Redesigning an antibody against a DapH/DapD/GlmU-related protein

The target is a bacterial DapH/DapD/GlmU-related protein: MGTSERRAGNGTAKSITIGNGCWIGAKSIILGGVSVGPGSVVAAGSIVTRDVPANVLVAGVPAKIKKSLS

The starting antibody Fv, with each chain numbered sequentially: VH: EVHLLESGGNLVQPGGSLRLSCAASGFTISDYLMSWVRQAPGKGLEWVSGVRLLTDKTDYADAVKGRFTITRDNSKNTLYLQMNSLRAEDTAIYYCAKLTWLIISSDNVSWGQGTLVTVSS VL: DIQMTQSPSSLSASVGDRVTITCQASQDIDDDLAWYQQKPGKAPELRIYDATNLLTGVPSRFSGSGSGTDFTFTISSLQPEDIATYYCQQYNSYTFTFGPGTKVDIK

The two are predicted to dock like this:
Amino acid sequence: MGTSERRAGNGTAKSITIGNGCWIGAKSIILGGVSVGPGSVVAAGSIVTRDVPANVLVAGVPAKIKKSLS
Amino acid sequence: EVHLLESGGNLVQPGGSLRLSCAASGFTISDYLMSWVRQAPGKGLEWVSGVRLLTDKTDYADAVKGRFTITRDNSKNTLYLQMNSLRAEDTAIYYCAKLTWLIISSDNVSWGQGTLVTVSS
Amino acid sequence: DIQMTQSPSSLSASVGDRVTITCQASQDIDDDLAWYQQKPGKAPELRIYDATNLLTGVPSRFSGSGSGTDFTFTISSLQPEDIATYYCQQYNSYTFTFGPGTKVDIK
């Protein structure tokens, strides 16, 4: 399996919340318990370690905001 | 336009309670981390509490844990701070703020005008 | 919680002087640091983010440097409109904290 996160096991795992209209790039990793706000883009290969607000592009390891999309 | 308007500040006796409100317009508050920050007269800024985006996860400064409760009402696009067991050192202007761990522009950081809470006998 | 300190607590300088303010974090916060300017009676205004990045529209005389635990805010040539209190703020964790502030005045 690549770097894109699958939902971890049953109810003992920290969930990921992805808002509407997000684009999650290939081989990215989103840590458990993280929320990605609506309309945001996670660039390929990024590691997202903290919540991402709405309408931004994030990239890198660890991911940082690169651009506002709205 | 992004706008944050605080209300509910008042004079209250020690041990009393108040609820502050912050009406938000121009954005959906559940899409962002929302915070309360206070500033005592003549003193510096002190972060008080935050509620994380999309979920109801909350965080508190040590000085207010167990006494203050932050909530978000998404249907009214409004942030609240319930303050119980108030003490003189809680006297401050309380700001509602859109603060985030990811900052890139002034649109990512917004502050209201503040509401004054005075805790005094 | 991550504790923030600032130095000095206040300063007075002449127009045109270089002004330097330092900020220290109690633990490594990488570059997750902002600098705010607050004028009397107003809410704080963001000037620098991610330790070194000027927000669009902020005059180029403002700059920031540092990473980890030690950070510096500089005004290369102090202007009358720069009279304010300056705060650093860490956002490395969800329990944000501010430095105690540095009051900057003109002689």
């Amino acid at each position: 399996m690549g770097t894109s996160e699958r939902r971890a096991g049953n109810g003992t795992a920290k969930s990921i919340t992805i808002g509407n209209g997000c684009w999650i790039g290939a081989k990215s990793i989103i840590l458990g318990g993280v929320s990605v706000g609506p309309g945001s883009v996670v660039a390929a290969g990024s590691i997202v370690t903290r919540d991402v607000p709405a309408n931004v592009l994030v990239a890198g390891v660890p991911a940082k905001i690169k651009k506002s999309l709205s | 336009e992004v706008h944050l308007l605080e209300s509910g500040g008042n004079l209250v006796q020690p041990g009393g309670s108040l609820r502050l409100s912050c009406a938000a317009s121009g954005f959906t508050i559940s899409d962002y981390l929302m915070s309360w920050v206070r500033q005592a007269p003549g003193k510096g800024l002190e972060w008080v509490s935050g509620v994380r985006l999309l979920t109801d996860k909350t965080d508190y400064a040590d000085a207010v844990k167990g006494r203050f409760t932050i909530t978000r009402d998404n249907s009214k696009n409004t942030l609240y701070l319930q303050m119980n067991s108030l003490r003189a050192e809680d006297t401050a202007i309380y700001y509602c703020a859109k603060l985030t761990w990811l900052i890139i522009s002034s649109d990512n950081v917004s502050w209201g005008q503040g509401t004054l809470v005075t805790v005094s006998s | 919680d991550i504790q923030m300190t600032q130095s000095p607590s206040s300063l007075s300088a002449s127009v045109g002087d270089r002004v330097t303010i330092t900020c220290q974090a109690s633990q490594d916060i990488d570059d997750d640091l902002a600098w705010y300017q607050q004028k009397p009676g107003k809410a704080p205004e963001l000037r620098i983010y991610d330790a070194t990045n000027l927000l669009t529209g902020v005059p180029s005389r403002f700059s920031g440097s540092g990473s980890g635990t030690d950070f510096t805010f500089t005004i290369s040539s102090l202007q009358p409109e720069d009279i304010a209190t300056y705060y650093c703020q860490q956002y490395n964790s969800y329990t944000f904290t501010f430095g105690p502030g540095t009051k900057v005045d003109i002689k």

All structures and outcomes here are computed predictions, and none has been checked by experiment.

1. Problem: Heavy-chain L102 rests against target P53, K64 and I65, while light-chain D30 just grazes K64. What does heavy-chain L102->G + light-chain D30->E do? Solution: The mutant is predicted to bind more tightly and becomes the current lead. Glycine keeps only a faint contact with I65, but heavy-chain W101 now packs there, and E30 forms a salt bridge with K64. Glutamate's extra reach may help, as may the room freed beside W101, though their effects cannot be separated.

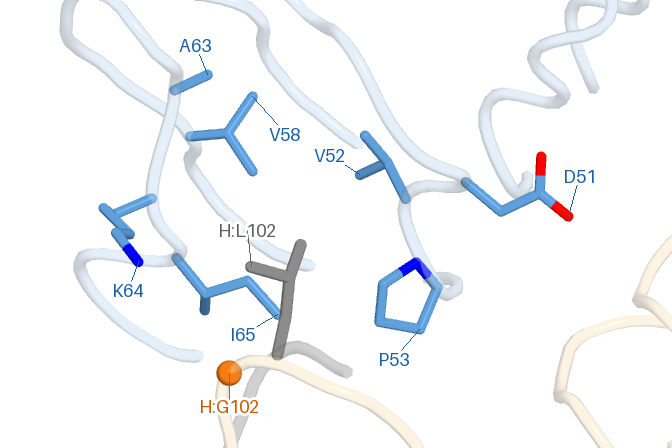
Heavy-chain L102->G near target P53, K64 and I65, with the old side chain in gray, the new one in orange and target residues in blue. Each close-up shows one of several predicted models, with close polar atoms joined by dashes; some don't hold up in repeat predictions, and the text doesn't count them.

2. Problem: Heavy-chain W101 now spreads over target R50 to V52 and A63 to I65, hydrogen bonding to the D51 backbone, while G102 hardly reaches I65. How does heavy-chain W101->R + G102->L fare? Solution: It outperforms the current lead by a wide margin in silico and replaces it. R101 lies against target R50 and hydrogen bonds to it through its own backbone, despite their like charges. The restored leucine covers R50, V52, K64 and I65, plausibly filling space the tryptophan vacated. The salt bridge from light-chain D32 to target K64 gives way to one from light-chain D50.

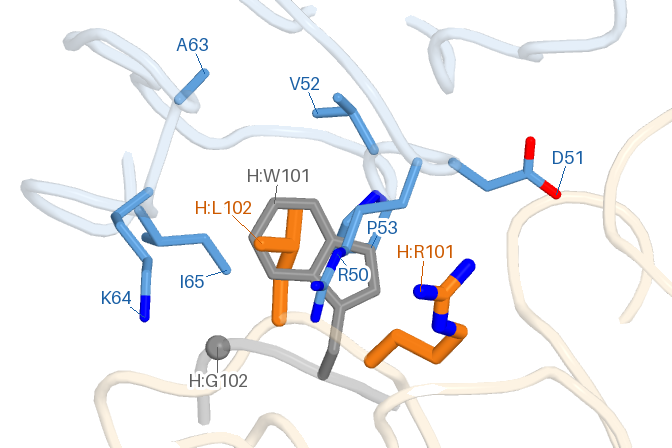
Heavy-chain W101->R + G102->L beside target R50, V52, K64 and I65.

3. Problem: Light-chain D50 pairs with target K64, and light-chain Y94 lies against target D51, hydrogen bonding to its backbone. What follows from light-chain D50->R + Y94->F? Solution: The mutant is far inferior by the score, and its position on the target is too uncertain to read contacts from. Arginine would face a lysine with the same charge, and phenylalanine lacks tyrosine's hydrogen-bonding hydroxyl, so either could be responsible.

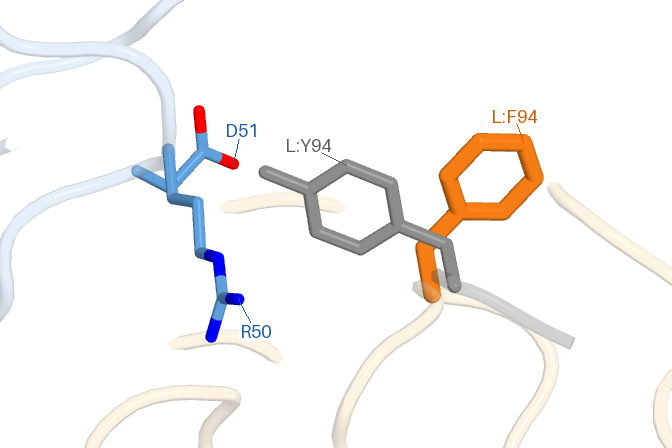
Light-chain Y94->F with target R50 and D51.

4. Problem: Heavy-chain R101 sits against target R50, and heavy-chain I104 against I65 and K66. What is the effect of heavy-chain R101->S + I104->V? Solution: Predicted binding is much weaker. Serine still touches R50 but trades the hydrogen bond there for one to the D51 backbone, and valine reaches only I65. The light chain gains polar contacts with R50 and K64, which apparently cannot make up for shortening both side chains.

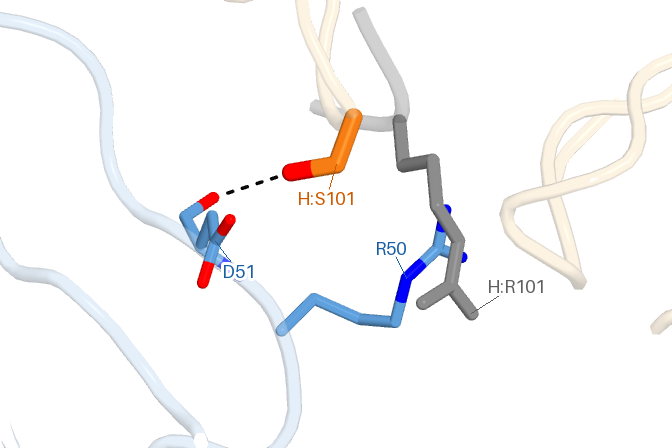
Heavy-chain R101->S next to target R50 and D51.

5. Problem: Heavy-chain L54 packs against target T17 and S35, which its neighbor T55 only brushes. How does heavy-chain L54->M + T55->S compare with the current lead? Solution: The pair is predicted to be strongly deleterious. Methionine touches the same residues as leucine, and serine has no lasting contact. Such small differences do not explain the size of the drop, though the branched originals may help hold the loop's shape.

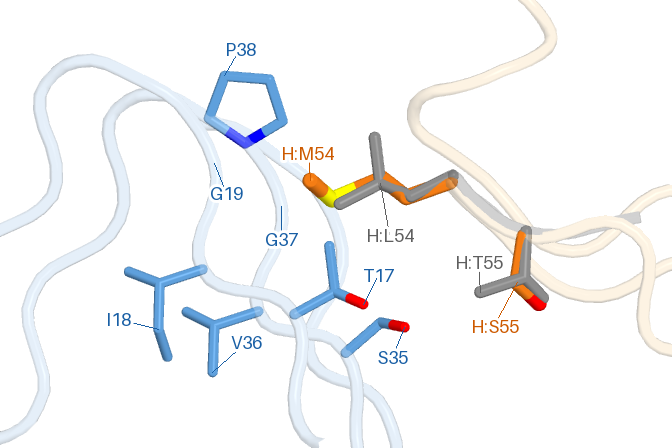
Heavy-chain L54->M + T55->S near target T17 and S35.

6. Problem: With heavy-chain L54 on target T17 and S35, and heavy-chain R101 on R50, what happens after L54->R + R101->Y? Solution: The mutant underperforms badly in silico and yields no reliable binding pose. A charge at 54 may suit that small, uncharged patch poorly, or a rigid ring at 101 may fit less well than a flexible chain.

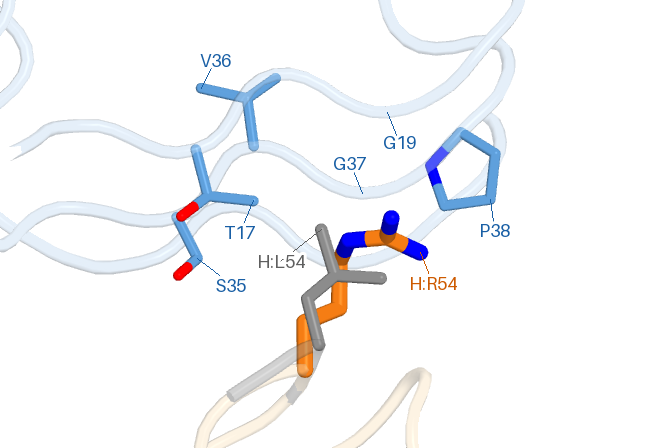
Heavy-chain L54->R with target T17, S35 and P38.

7. Problem: Heavy-chain L53 contacts target S35 and D51, and light-chain Y91 lightly touches R50. What comes of heavy-chain L53->K + light-chain Y91->W? Solution: The antibody is predicted to bind far more weakly and cannot be placed with confidence. Lysine might seem a natural partner for D51, but it could disturb leucine's nonpolar packing. The larger ring at 91 could also crowd the neighboring loops.

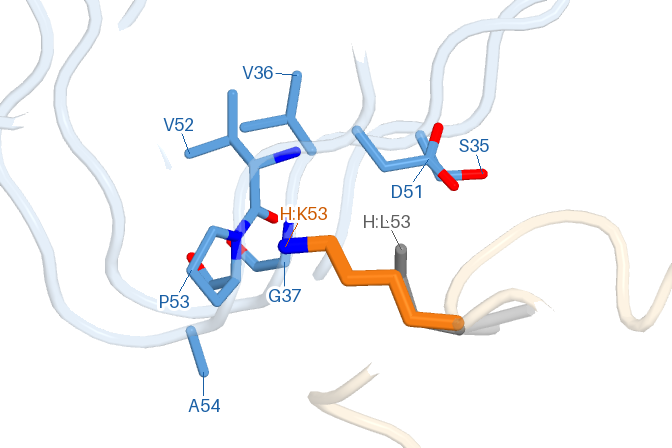
Heavy-chain L53->K, with the mutant laid onto the earlier design's pose, near target S35, D51 and V52.

8. Problem: Heavy-chain L53 rests on target S35 and D51, and heavy-chain L102 on R50, V52, K64 and I65. How does L53->Y + L102->Y turn out? Solution: The score puts it far below the current lead, and no dependable pose emerges. Tyrosine is longer, flatter and more polar than leucine, so one or both sites may be a poor match for it.

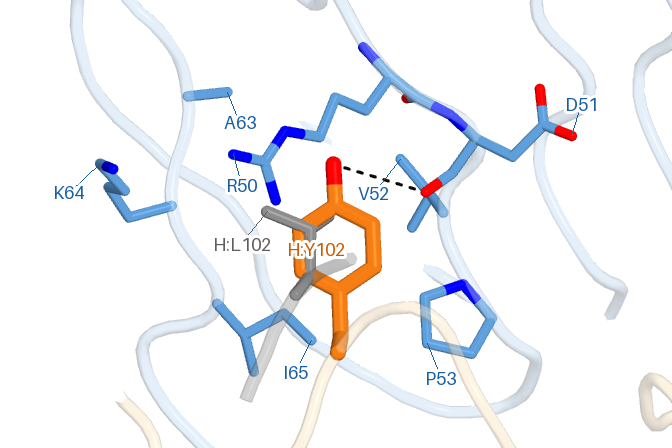
Heavy-chain L102->Y among target R50, V52, K64 and I65.

9. Problem: Heavy-chain L53 and light-chain Y94 both touch target D51, with L53 also on S35. What does heavy-chain L53->A + light-chain Y94->R do? Solution: The predicted effect is severely deleterious, leaving the binding mode unresolved. Alanine removes most of leucine's packing surface and arginine removes the aromatic ring. Any attraction between the new arginine and D51 seems insufficient to compensate.

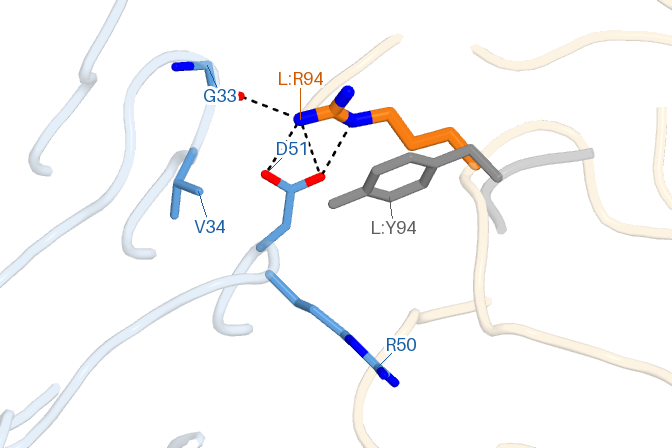
Light-chain Y94->R near target R50 and D51.

10. Problem: In the current lead, light-chain E30 only skims target R50, while light-chain D32 forms a salt bridge with it. What is the result of E30->D + D32->Y? Solution: The mutant is predicted to bind more weakly. D30 makes no stable contact, and Y32 packs against R50 and K64 with no charge to pair with them. Light-chain Y91 and N92 gain hydrogen bonds to R50, but Y94 loses its bond to the D51 backbone. Removing an acid from this basic patch is a plausible cost.

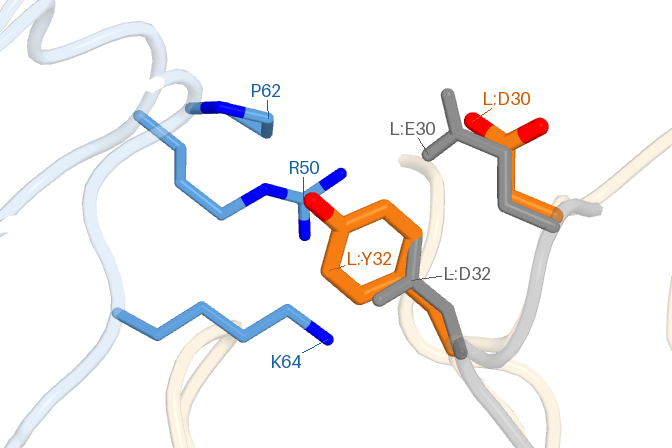
Light-chain E30->D + D32->Y beside target R50 and K64.

11. Problem: Heavy-chain T100 has no consistent contact with the target, and heavy-chain I104 leans on I65 and K66. How does T100->S + I104->R fare? Solution: It is superior by the score and is carried forward as the current lead. S100 brushes target P53, and R104 packs on I65 alone. These contacts do not account for the gain. Serine may ease the loop's fit, or arginine may suit a partly exposed position.

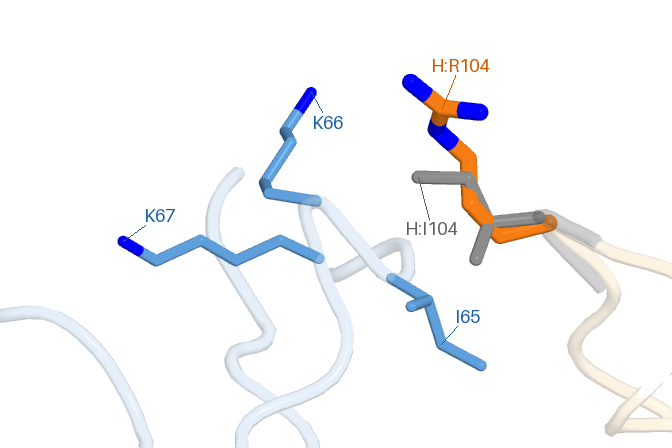
Heavy-chain I104->R alongside target I65, K66 and K67.

12. Problem: Heavy-chain L53 still meets target S35 and D51, while heavy-chain L102 now covers R50, V52 and I65. What follows from L53->N + L102->Y? Solution: Much weaker binding is predicted. N53 hydrogen bonds to S35 and the V52 backbone, and Y102 spreads over a broader patch and bonds to the R50 backbone. Heavy-chain D31, however, loses its backbone hydrogen bond with target A54. The new polar contacts may not repay the cost of shedding water or shifting the fit.

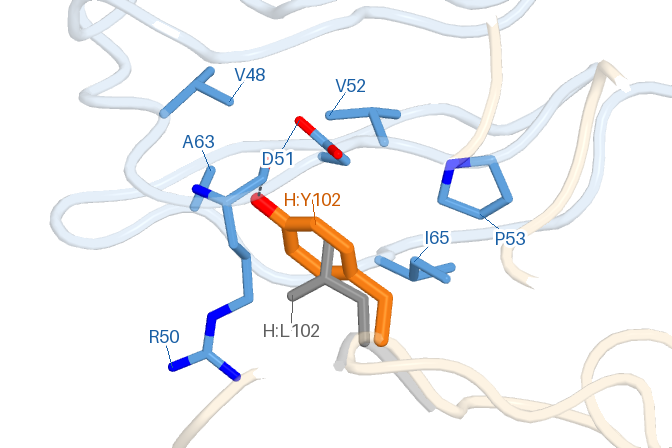
Heavy-chain L102->Y with target R50, D51, V52, P53 and I65.

13. Problem: Heavy-chain R101 packs and hydrogen bonds against target R50, and heavy-chain R104 lies on I65. What is the effect of R101->A + R104->W? Solution: This mutant falls well short of the current lead in silico. Tryptophan extends along I65, K66 and K67, and the light chain gains salt bridges. Alanine still touches R50 but without the hydrogen bond, and heavy-chain L102 loses R50 while heavy-chain D31 loses its bond to A54. Extra surface at 104 seems not to offset a loosened center.

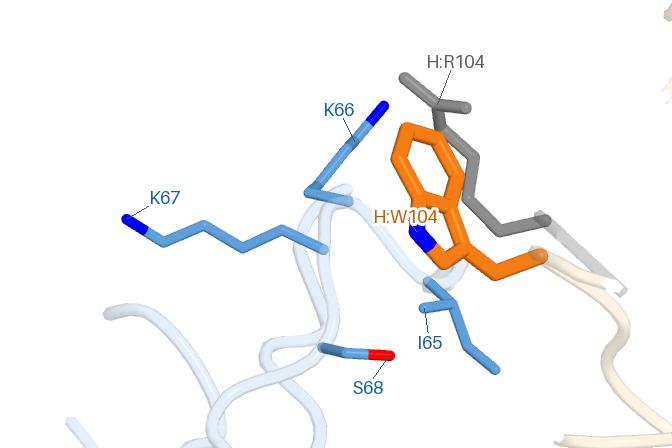
Heavy-chain R104->W along target I65, K66 and K67.

14. Problem: Heavy-chain D31 contacts target P38 and A54, with a backbone-to-backbone hydrogen bond to A54, and heavy-chain Y32 covers P53 and A54. What happens with D31->N + Y32->K? Solution: The change is predicted to be highly deleterious. Asparagine keeps the packing but not the hydrogen bond, and lysine scarcely meets P53 or A54. Aromatic rings pack well against proline, so losing the tyrosine may be part of the cost.

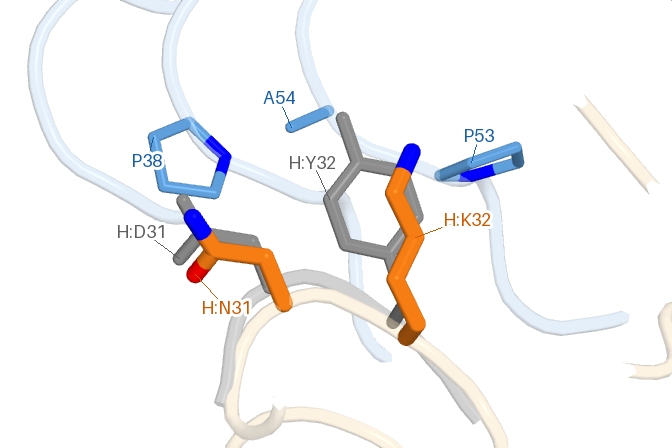
Heavy-chain D31->N + Y32->K facing target P38, P53 and A54.

15. Problem: Heavy-chain Y32 lies over target P53 and A54, and heavy-chain R101 against R50. How does Y32->I + R101->Y compare? Solution: By the score it is greatly inferior. Isoleucine touches only P53, and Y101 leaves R50 for P53 and I65. Heavy-chain L102 loses R50 and V52, and heavy-chain R104 loses I65, which suggests that the whole CDR-H3 loop sits differently.

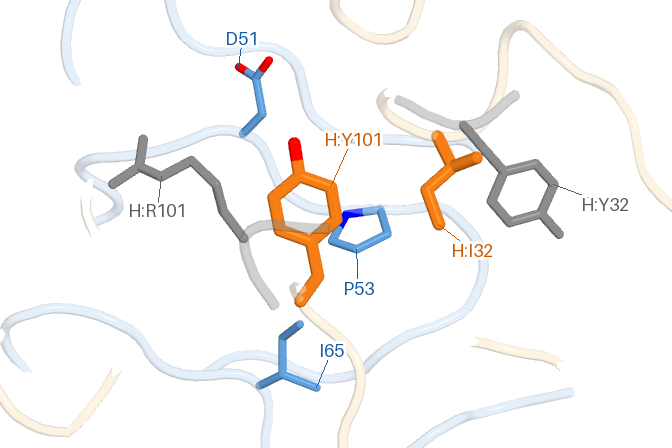
Heavy-chain Y32->I + R101->Y, with the old binder laid onto the new pose, near target D51, P53 and I65.

16. Problem: Heavy-chain R101 sits close to the like-charged target R50, and light-chain D31 forms a salt bridge with K64. What does heavy-chain R101->Q + light-chain D31->K do? Solution: The pair is predicted to be roughly neutral, and the current lead stays. Glutamine packs on R50 and hydrogen bonds to the D51 backbone, while K31 makes no sustained contact. Light-chain E30 picks up a salt bridge with R50, but heavy-chain hydrogen bonds to A54 and G33 disappear. Glutamine may be long enough to stand in for arginine, or gains and losses may simply cancel.

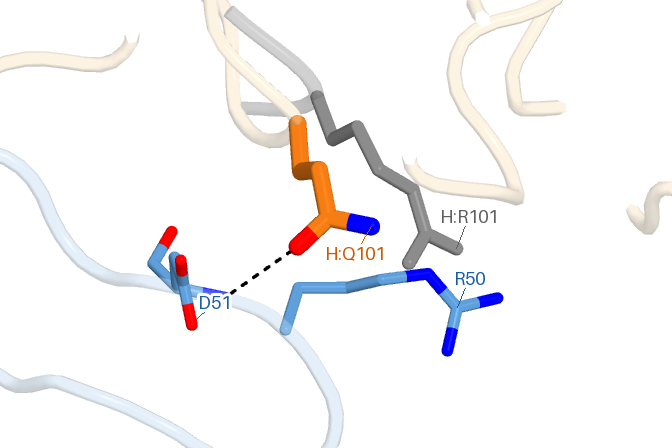
Heavy-chain R101->Q beside target R50 and D51.

17. Problem: Heavy-chain L53 packs against target S35 and D51, and heavy-chain N108 makes glancing contact with I65. How does L53->I + N108->D turn out? Solution: It underperforms the current lead in silico. Isoleucine keeps leucine's partners and bonds to S35 through its backbone, and D108 remains peripheral. Yet heavy-chain L54 slips off S35, and light-chain Y94 loses its bond to the D51 backbone. Branching closer to the main chain may nudge these neighbors, although the new charge at 108 could also matter.

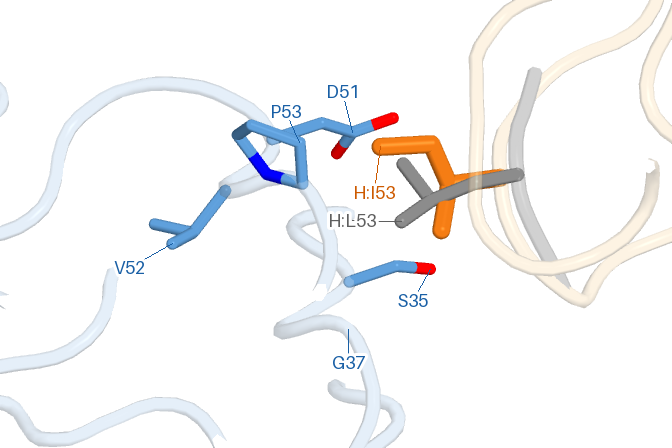
Heavy-chain L53->I near target S35, D51 and V52.

The best design overall is mutant 11, which is predicted to bind far more tightly than the start and has a confidently modelled interface. It carries heavy-chain T100->S + W101->R + I104->R and light-chain D30->E.

Its sequence is: VH: EVHLLESGGNLVQPGGSLRLSCAASGFTISDYLMSWVRQAPGKGLEWVSGVRLLTDKTDYADAVKGRFTITRDNSKNTLYLQMNSLRAEDTAIYYCAKLSRLIRSSDNVSWGQGTLVTVSS VL: DIQMTQSPSSLSASVGDRVTITCQASQDIEDDLAWYQQKPGKAPELRIYDATNLLTGVPSRFSGSGSGTDFTFTISSLQPEDIATYYCQQYNSYTFTFGPGTKVDIK

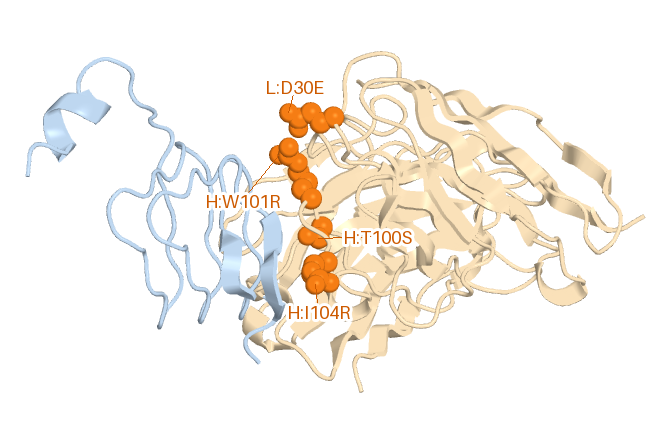
The final complex, with the target in pale blue, the binder in pale orange and the side chains that differ from the start as orange spheres.

What does this target want from a binder? Because mutations came in pairs, each preference is an inference. At the center, the predictions favor a long, flexible, polar side chain at heavy-chain 101 against target R50, either arginine or possibly glutamine, next to a leucine at 102 covering R50, V52 and I65. Serine at heavy-chain 100 and arginine at 104, on target I65, are favored together.

Around that center, the predictions favor keeping heavy-chain L53 and L54 on the patch formed by target T17, S35 and D51, with heavy-chain K57 bonded to the G33 backbone. Heavy-chain D31 and Y32 cover target P38, P53 and A54. The light chain supplies acids, D32 for target R50 and D50 for K64, plus Y94 to pack and hydrogen bond at target D51. Light-chain D31 also pairs with K64 but looks more dispensable.

The predictions argue against small or aromatic residues at heavy-chain 101, tyrosine at 102, replacing heavy-chain Y32, L53, L54 or light-chain Y94, and removing the charge at light-chain 32 or reversing it at 50. They favor preserving the fit of these loops over adding bulk or hydrogen bonds that disturb it.